Designing a minibinder against a bacterial GCN5-related N-acetyltransferase

The target is a bacterial GCN5-related N-acetyltransferase: MIESETMKQQIRLAASEEELISCAKLMAESEPWITLGRGFEQTRKAVHDTSSDLFISLAGEEFTGFIMVQMQGAFRGYIKSFGIMPSWRGRGIGTSLLSFAESYIFKTSPNVFLCVSSFNTSAQGFYAAHGYETIGELKDYIIDGYSEILMRKSVGPLSGYRGDTVAGN

The starting binder is: MESIEKHAEPAKVEKEDGKYKIILGYTQRDEKGEKVAEVLQIITKIEKNARFIIEVLKEEFKDNPEMLEAVEKLEKELEELVKQ

Structure prediction before any mutation:
């Protein structure tokens, strides 16, 4: 393998239909969405959800992955969906995307929440390695026989949190 | 929290198979602006995590009096279960 230059990673909001479709295709062709029965029609609808912030990762102009964050709802600071292109896995892109989403969330909330399917042990291990702890389980939530594992990472007490004081360090 | 406009039932904590089950109904707006009723159901094994989940919900709904009242009901129900 010959690499002529270091590709600079860029993380930003998805800005075009083409970028949204890239995220939807990645989901529909990946676990956990395959086992959860989420085909392209469902994932295409998900990427158009205006209540979520959809960030993409690029290496040069090449789409490498995405992370979708929801700052509204019962759990503010929720990672709704997160995927890395198969050819780009194992290169630290997932860690970079996760760190970016955490920084984005921690500006206003001390917690990052997410669910990971019980059958997705690789993702569970990834989050555990990044300081996430299991706090609950949604049994048979999406499909019968599998749980969604609720995990959380915290950087401070919930009461009185103002992320700008934390970010100032 | 504009997607959470009012509390919907239920709001309760149960003990099921030796675990705590936290149940909270709410409404939010979908991508078309239509109200959608949701029910949050979380099962957790230990009291500490149940308390933490409720504290998170109290903070997340601190500016929504109806939802905060529902979450405070969850807290009272947890306390009753743990007194047994």
């Amino acid at each position: 393998m010959i690499e002529s230059e270091t590709m600079k990673q860029q993380i930003r909001l998805a800005a075009s239909e083409e970028e949204l479709i890239s995220c939807a295709k990645l989901m529909a062709e990946s676990e956990p969405w395959i086992t959860l029965g989420r085909g392209f029609e469902q994932t295409r609808k998900a990427v158009h959800d205006t209540s979520s912030d959809l960030f993409i990762s690029l290496a040069g102009e090449e789409f490498t992955g995405f992370i979708m964050v929801q700052m509204q709802g019962a759990f503010r600071g929720y990672i709704k969906s997160f995927g890395i292109m198969p050819s780009w896995r194992g290169r630290g892109i997932g860690t970079s995307l996760l760190s970016f989403a955490e920084s984005y969330i921690f500006k206003t909330s001390p917690n990052v929440f997410l669910c990971v399917s019980s059958f997705n042990t690789s993702a569970q291990g990834f989050y555990a390695a990044h300081g996430y702890e299991t706090i609950g389980e949604l049994k048979d939530y999406i499909i019968d026989g599998y749980s969604e594992i609720l995990m959380r990472k915290s950087v401070g007490p919930l009461s009185g949190y103002r992320g700008d004081t934390v970010a100032g360090n | 929290m504009e997607s959470i406009e009012k509390h919907a039932e239920p709001a309760k904590v149960e003990k099921e198979d030796g675990k705590y089950k936290i149940i909270l109904g709410y409404t939010q707006r979908d991508e078309k602006g239509e109200k959608v009723a949701e029910v949050l159901q979380i099962i957790t094994k230990i009291e500490k995590n149940a308390r933490f989940i409720i504290e998170v919900l109290k903070e997340e709904f601190k500016d929504n009096p109806e939802m905060l009242e529902a979450v405070e009901k969850l807290e009272k129900e947890l306390e009753e279960l743990v007194k047994q």

Every structure and binding outcome described here is a computational prediction, not a measurement.

What do the binder changes E31→L in a loop and E60→K and F61→W in the helix do for a design with no reliably placed contacts? The mutant comes out behind in the prediction and is dropped. It has no dependable pose either, so contacts cannot explain the difference.

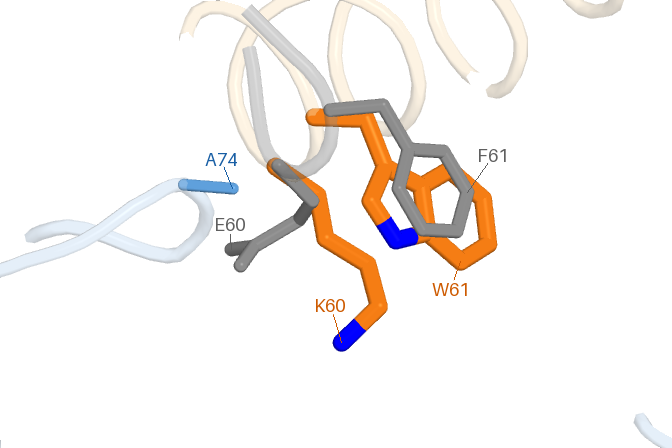
E60→K and F61→W near target A74, with the old binder laid onto the new pose, old side chains gray, new ones orange and target residues blue. Only one of the repeated predictions is pictured each time, with dashes for its possible hydrogen bonds; the text counts only contacts that most of the models share.

What about S3→V near the N-terminus and V56→H in the helix, made in the same unplaced binder? Predicted affinity rises, and this mutant becomes the incumbent, the design on which further changes are made. H56 hydrogen-bonds to the backbone of target A74 and rests against target F75, F113 and L158. V3 finds no lasting partner, so a ring that can both pack and hydrogen-bond is the likelier cause, though neither change is tested alone.

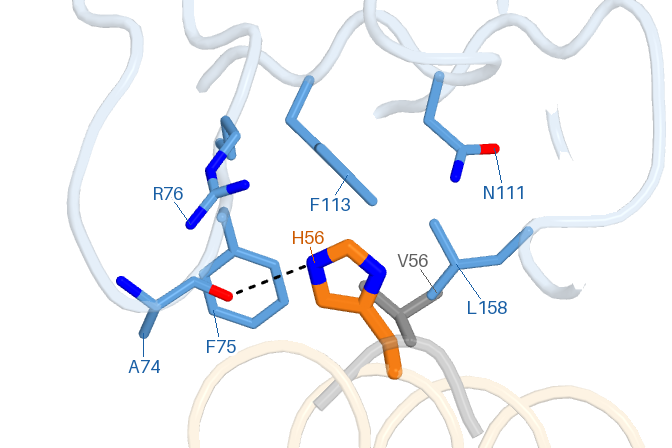
V56→H with target A74, F75, F113 and L158.

Next along the binder's helix, L57 lies against target A74. How does L57→W fare? Computed binding goes up sharply, and the change is kept. W57 packs against target A74 and F75 and hydrogen-bonds to the A74 backbone. The indole's broad face and NH donor probably outweigh a lost hydrogen bond from binder T44 to target I135 and the approach of binder E31 to the like-charged target D49.

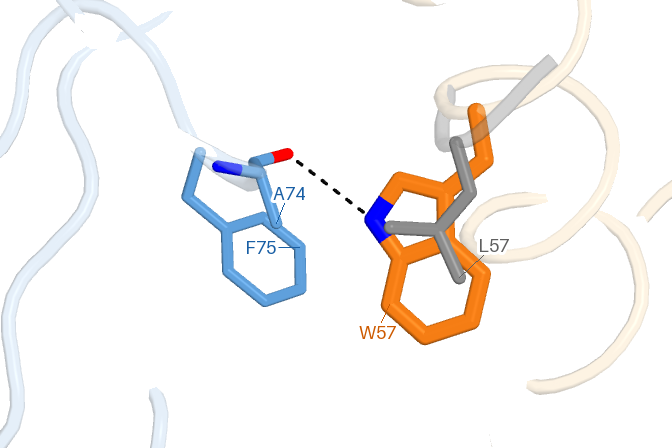
L57→W with target A74 and F75.

Is there room for L40→V, N49→W, F52→W and E60→N? Binder L40, in the third strand, only grazes the target. In the helix, N49 meets target I135, F52 sits against target F113, I135 and R152, and E60 forms a salt bridge with target R76. The set is predicted to be strongly deleterious, and the incumbent stays. No reliable pose remains. Two tryptophans may crowd the surface around target I135, but the blame cannot be divided.

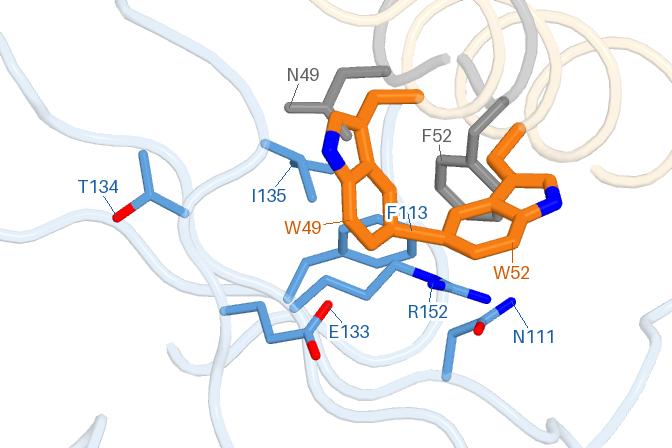
F52→W and N49→W with target F113, I135 and R152.

Suppose the changes are I43→L and T44→F in the third strand, plus E60→V? Binder I43 pairs its backbone with target E137 and touches target K139, T44 skims target I135 and G136, and E60 holds its salt bridge. This mutant comes out ahead in the prediction and takes over. L43 preserves the pairing, F44 covers target I135 and G136, and V60 meets target R76 through packing and a backbone hydrogen bond. Binder E16 and K19 gain salt bridges to target K139 and E137, respectively. A closer fit along the strand plausibly makes up for the bridge given away.

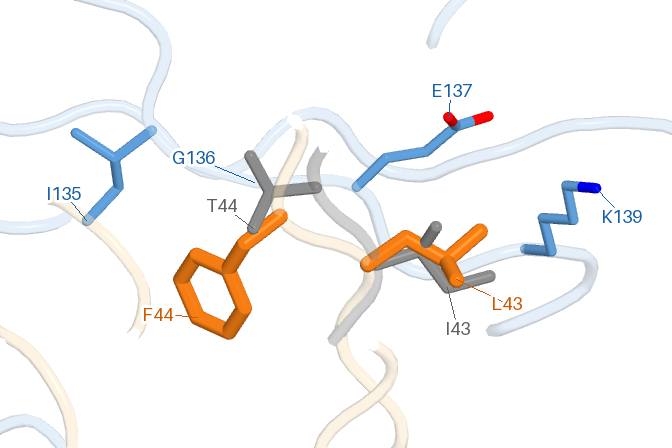
I43→L and T44→F with target I135, G136, E137 and K139.

What follows from E31→Q, L40→F, I53→Y and V60→I? Binder E31 brushes target K45 and D49, L40 and I53 both lean on target F75, I53 also reaches target F113, and V60 adjoins target R76. Predicted affinity falls steeply, and the changes are discarded. The binder can no longer be placed with confidence. Three interface side chains grow at once, so overpacking is a reasonable guess.

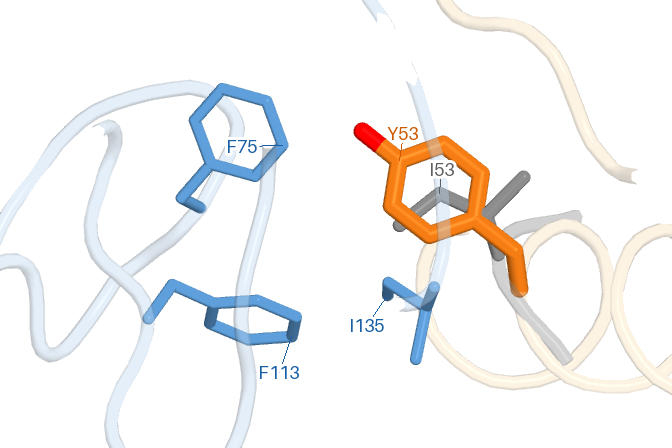
I53→Y with target F75, F113 and I135, the mutant laid onto the earlier design's pose.

How much can K6→M, Q28→Y, Q41→P and I46→E matter? Of these binder residues, only Q41 in the third strand keeps any contact, a faint one with target E137 and L138. The combination is predicted to stabilize the complex and is carried forward. P41 packs against target Y141, and the backbone of binder V39 gains a hydrogen bond to that tyrosine, while the other three new residues make no steady contact. Proline may hold the strand in a suitable shape, although its effect is not isolated.

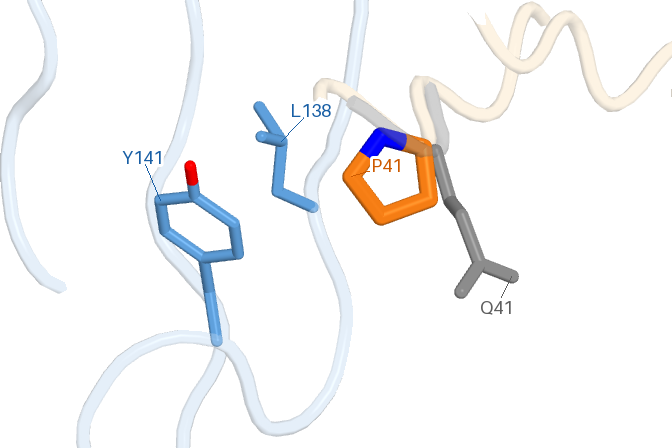
Q41→P with target L138 and Y141.

Binder F52 still sits against target F113, I135 and R152, whereas V13 in the first strand has no regular partner. What do V13→T and F52→M bring? Computed binding goes down, so the incumbent stands. M52 touches the same three residues, but contacts elsewhere rearrange, and the hydrogen bond to target Y141 disappears. A flexible chain may fill this site less well than a flat ring, though T13 could also contribute.

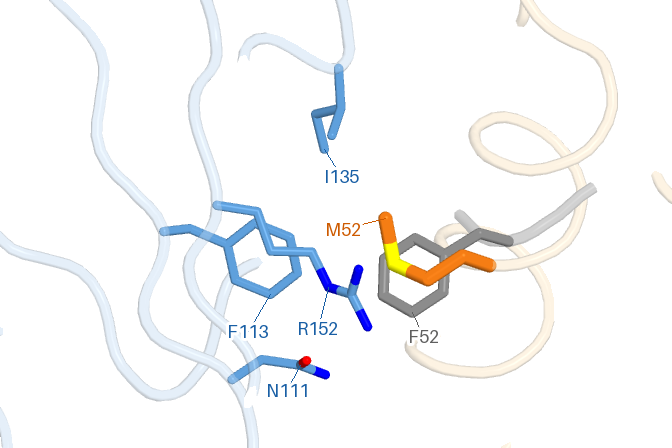
F52→M with target F113, I135 and R152.

In the incumbent, E31 hydrogen-bonds to target T50, and A37 in the third strand has no stable contact. Where do E31→S and A37→E lead? They are predicted to be neutral and are not adopted. Neither new residue engages the target, which suggests that the bond to T50 is worth little.

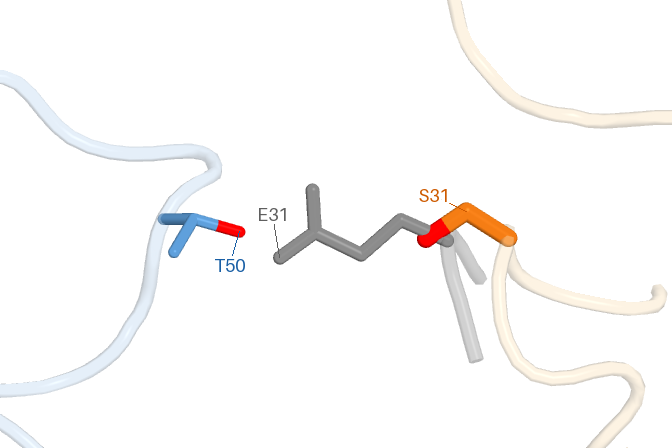
E31→S with target T50.

Does Y26→F alter anything, given that this residue of the binder's second strand rests on target A74? Predicted affinity holds about level, and the tyrosine stays. F26 makes the same contact, so the hydroxyl appears dispensable.

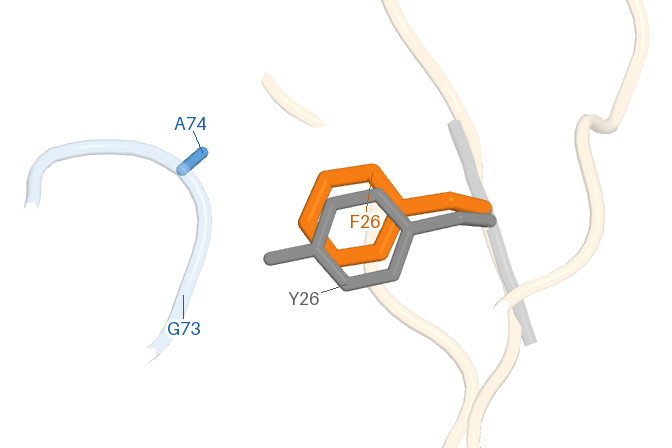
Y26→F with target G73 and A74.

And what of E31→S alone, replacing the glutamate that bonds to target T50? Computed binding is essentially unchanged, as is the choice of incumbent. The shorter serine only just reaches T50, again implying that this loop contact is peripheral.

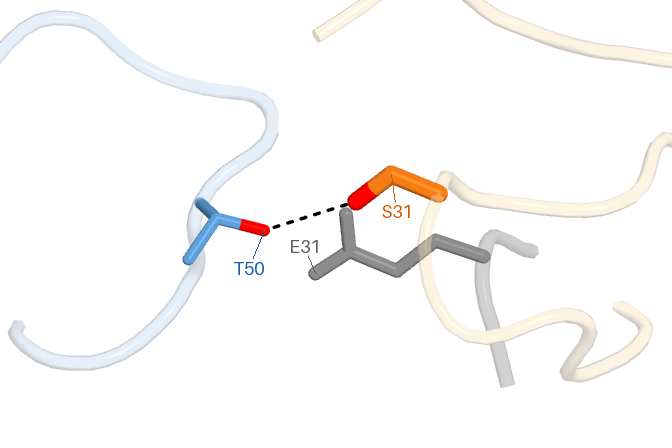
E31→S beside target T50.

What if E31→S comes with E2→N and H7→K? Binder E31 bonds to target T50, E2 grazes target Q72, and H7 has no persistent partner. The mutant roughly ties in the prediction and is set aside. This time S31 does hydrogen-bond to T50, while N2 and K7 make no steady contact. With or without that bond, the result is much the same.

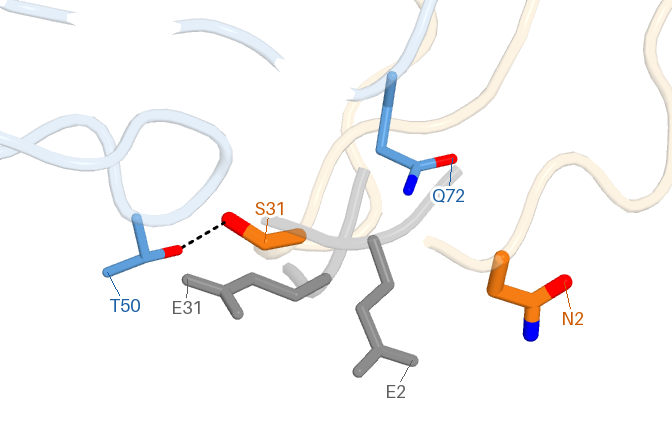
E31→S and E2→N with target T50 and Q72.

Back in the binder's helix, N49 lies on target I135, and V60 now lightly touches target G73, A74 and R76. How do N49→R and V60→I turn out? They are predicted to destabilize the complex greatly and are rejected. R49 gains a salt bridge to target E133 and a hydrogen bond to the backbone of target T134, yet the pose shifts and binder V39 and P41 lose hold of target Y141. The new bonds may come at the expense of the overall fit, though either change could drive the shift.

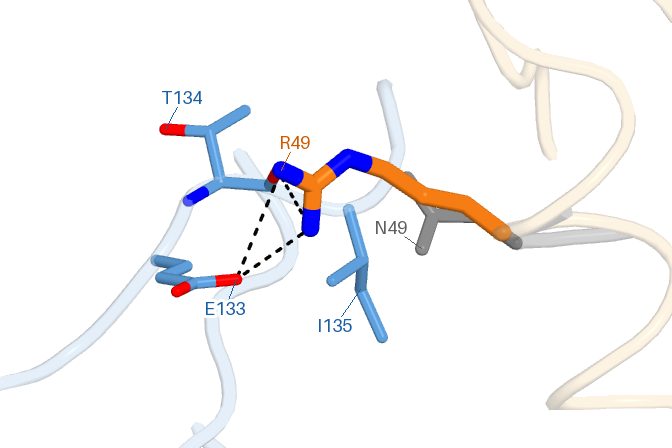
N49→R with target E133, T134 and I135.

What happens with F52→H and E59→R, where binder F52 contacts target F113, I135 and R152, and E59 contacts target L158? Predicted affinity falls, and neither change is kept. H52 hydrogen-bonds to R152 but lets go of F113 and I135, R59 makes only glancing contacts, and binder H56 loses its bond to target A74. The smaller, polar ring probably suits the hydrophobic patch poorly, with R59 a possible second cause.

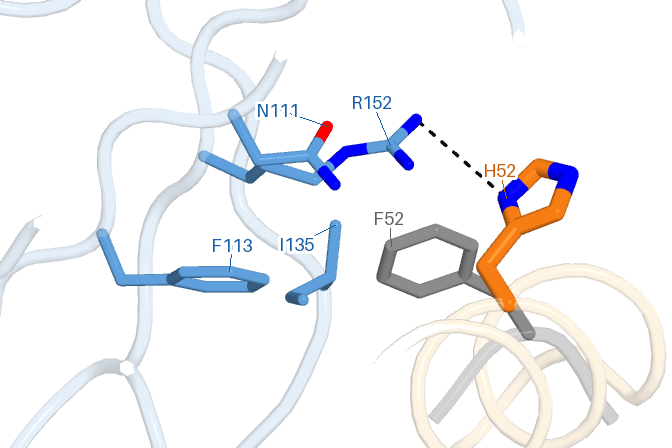
F52→H with target F113, I135 and R152.

Do E2→N and E5→D in the binder's N-terminal loop make a difference, when E2 merely brushes target Q72 and E5 has no lasting contact? The pair is predicted to be beneficial, giving a new incumbent. The new residues touch no more than the old ones did, but binder M1 and V3 settle against target G73, and V60 against target A74, as a few other contacts lapse. The effect seems indirect, and the contacts do not clearly explain it.

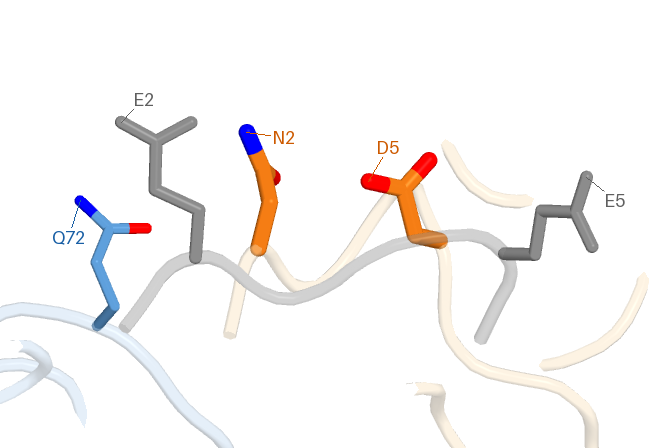
E2→N and E5→D with target Q72, the old binder laid onto the new pose.

How does the complex respond to M6→Q and F52→Y? Binder M6 skims target G73, while F52 retains its three partners. The mutant comes out behind in the prediction and is not retained. Y52 keeps target R152 but loses target F113 and I135, and binder Q6 and V3 are off target G73. The added hydroxyl may be hard to accommodate on this nonpolar patch, although the loop change could share responsibility.

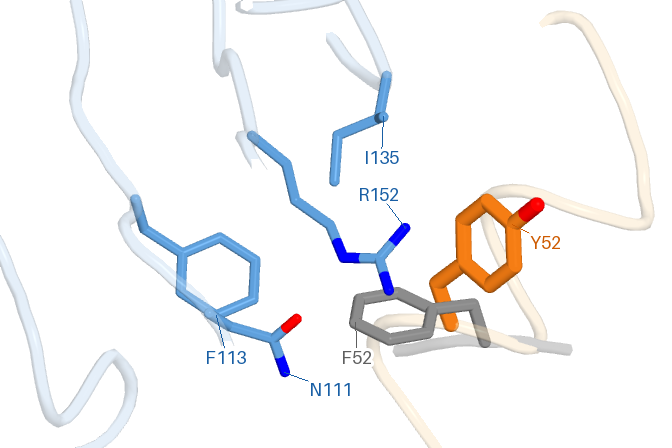
F52→Y with target F113, I135 and R152.

The best design overall is the incumbent that acquired E2→N and E5→D, which has a confidently modelled interface and comes out far ahead of the start in the prediction: MNVIDMHAEPAKVEKEDGKYKIILGYTYRDEKGEKVAEVLPILFKEEKNARFIIEHWKEVFKDNPEMLEAVEKLEKELEELVKQ

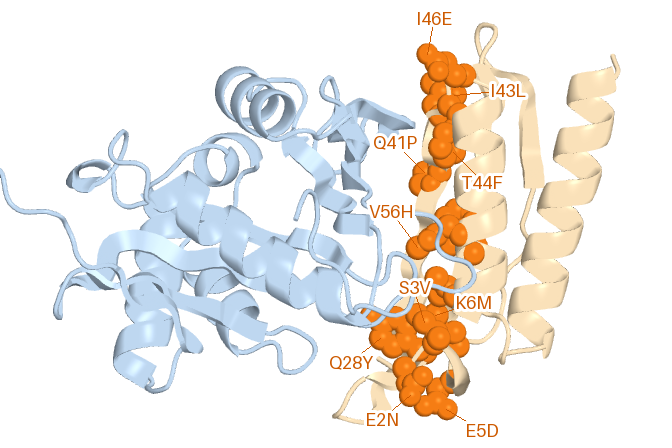
The whole final complex, with the target pale blue, the binder pale orange and side chains that differ from the start as orange spheres.

What, then, does this target want from a binder? The predictions favor a helix that covers target A74, F75, F113 and I135. At binder positions 56 and 57 they favor rings that can hydrogen-bond to the target backbone, namely histidine and tryptophan, with W57 the clearest single gain. At position 52 they favor a plain nonpolar ring: mutants carrying tryptophan, methionine, histidine or tyrosine all trail phenylalanine, though each has other changes too. A compact valine suits position 60 beside target R76.

The predictions also favor a binder strand running along target I135 to Y141, with backbone pairing at L43, nonpolar side chains at L40, I42 and F44, and P41 against target Y141. The binder's acidic E16 and D17 complement target K139. Its side chain at position 31 and its Y26 hydroxyl seem to matter little. The things to avoid appear to be added polarity at position 52, enlarging several interface residues together among positions 40, 49, 52, 53 and 60, and gaining a salt bridge at the cost of the existing fit.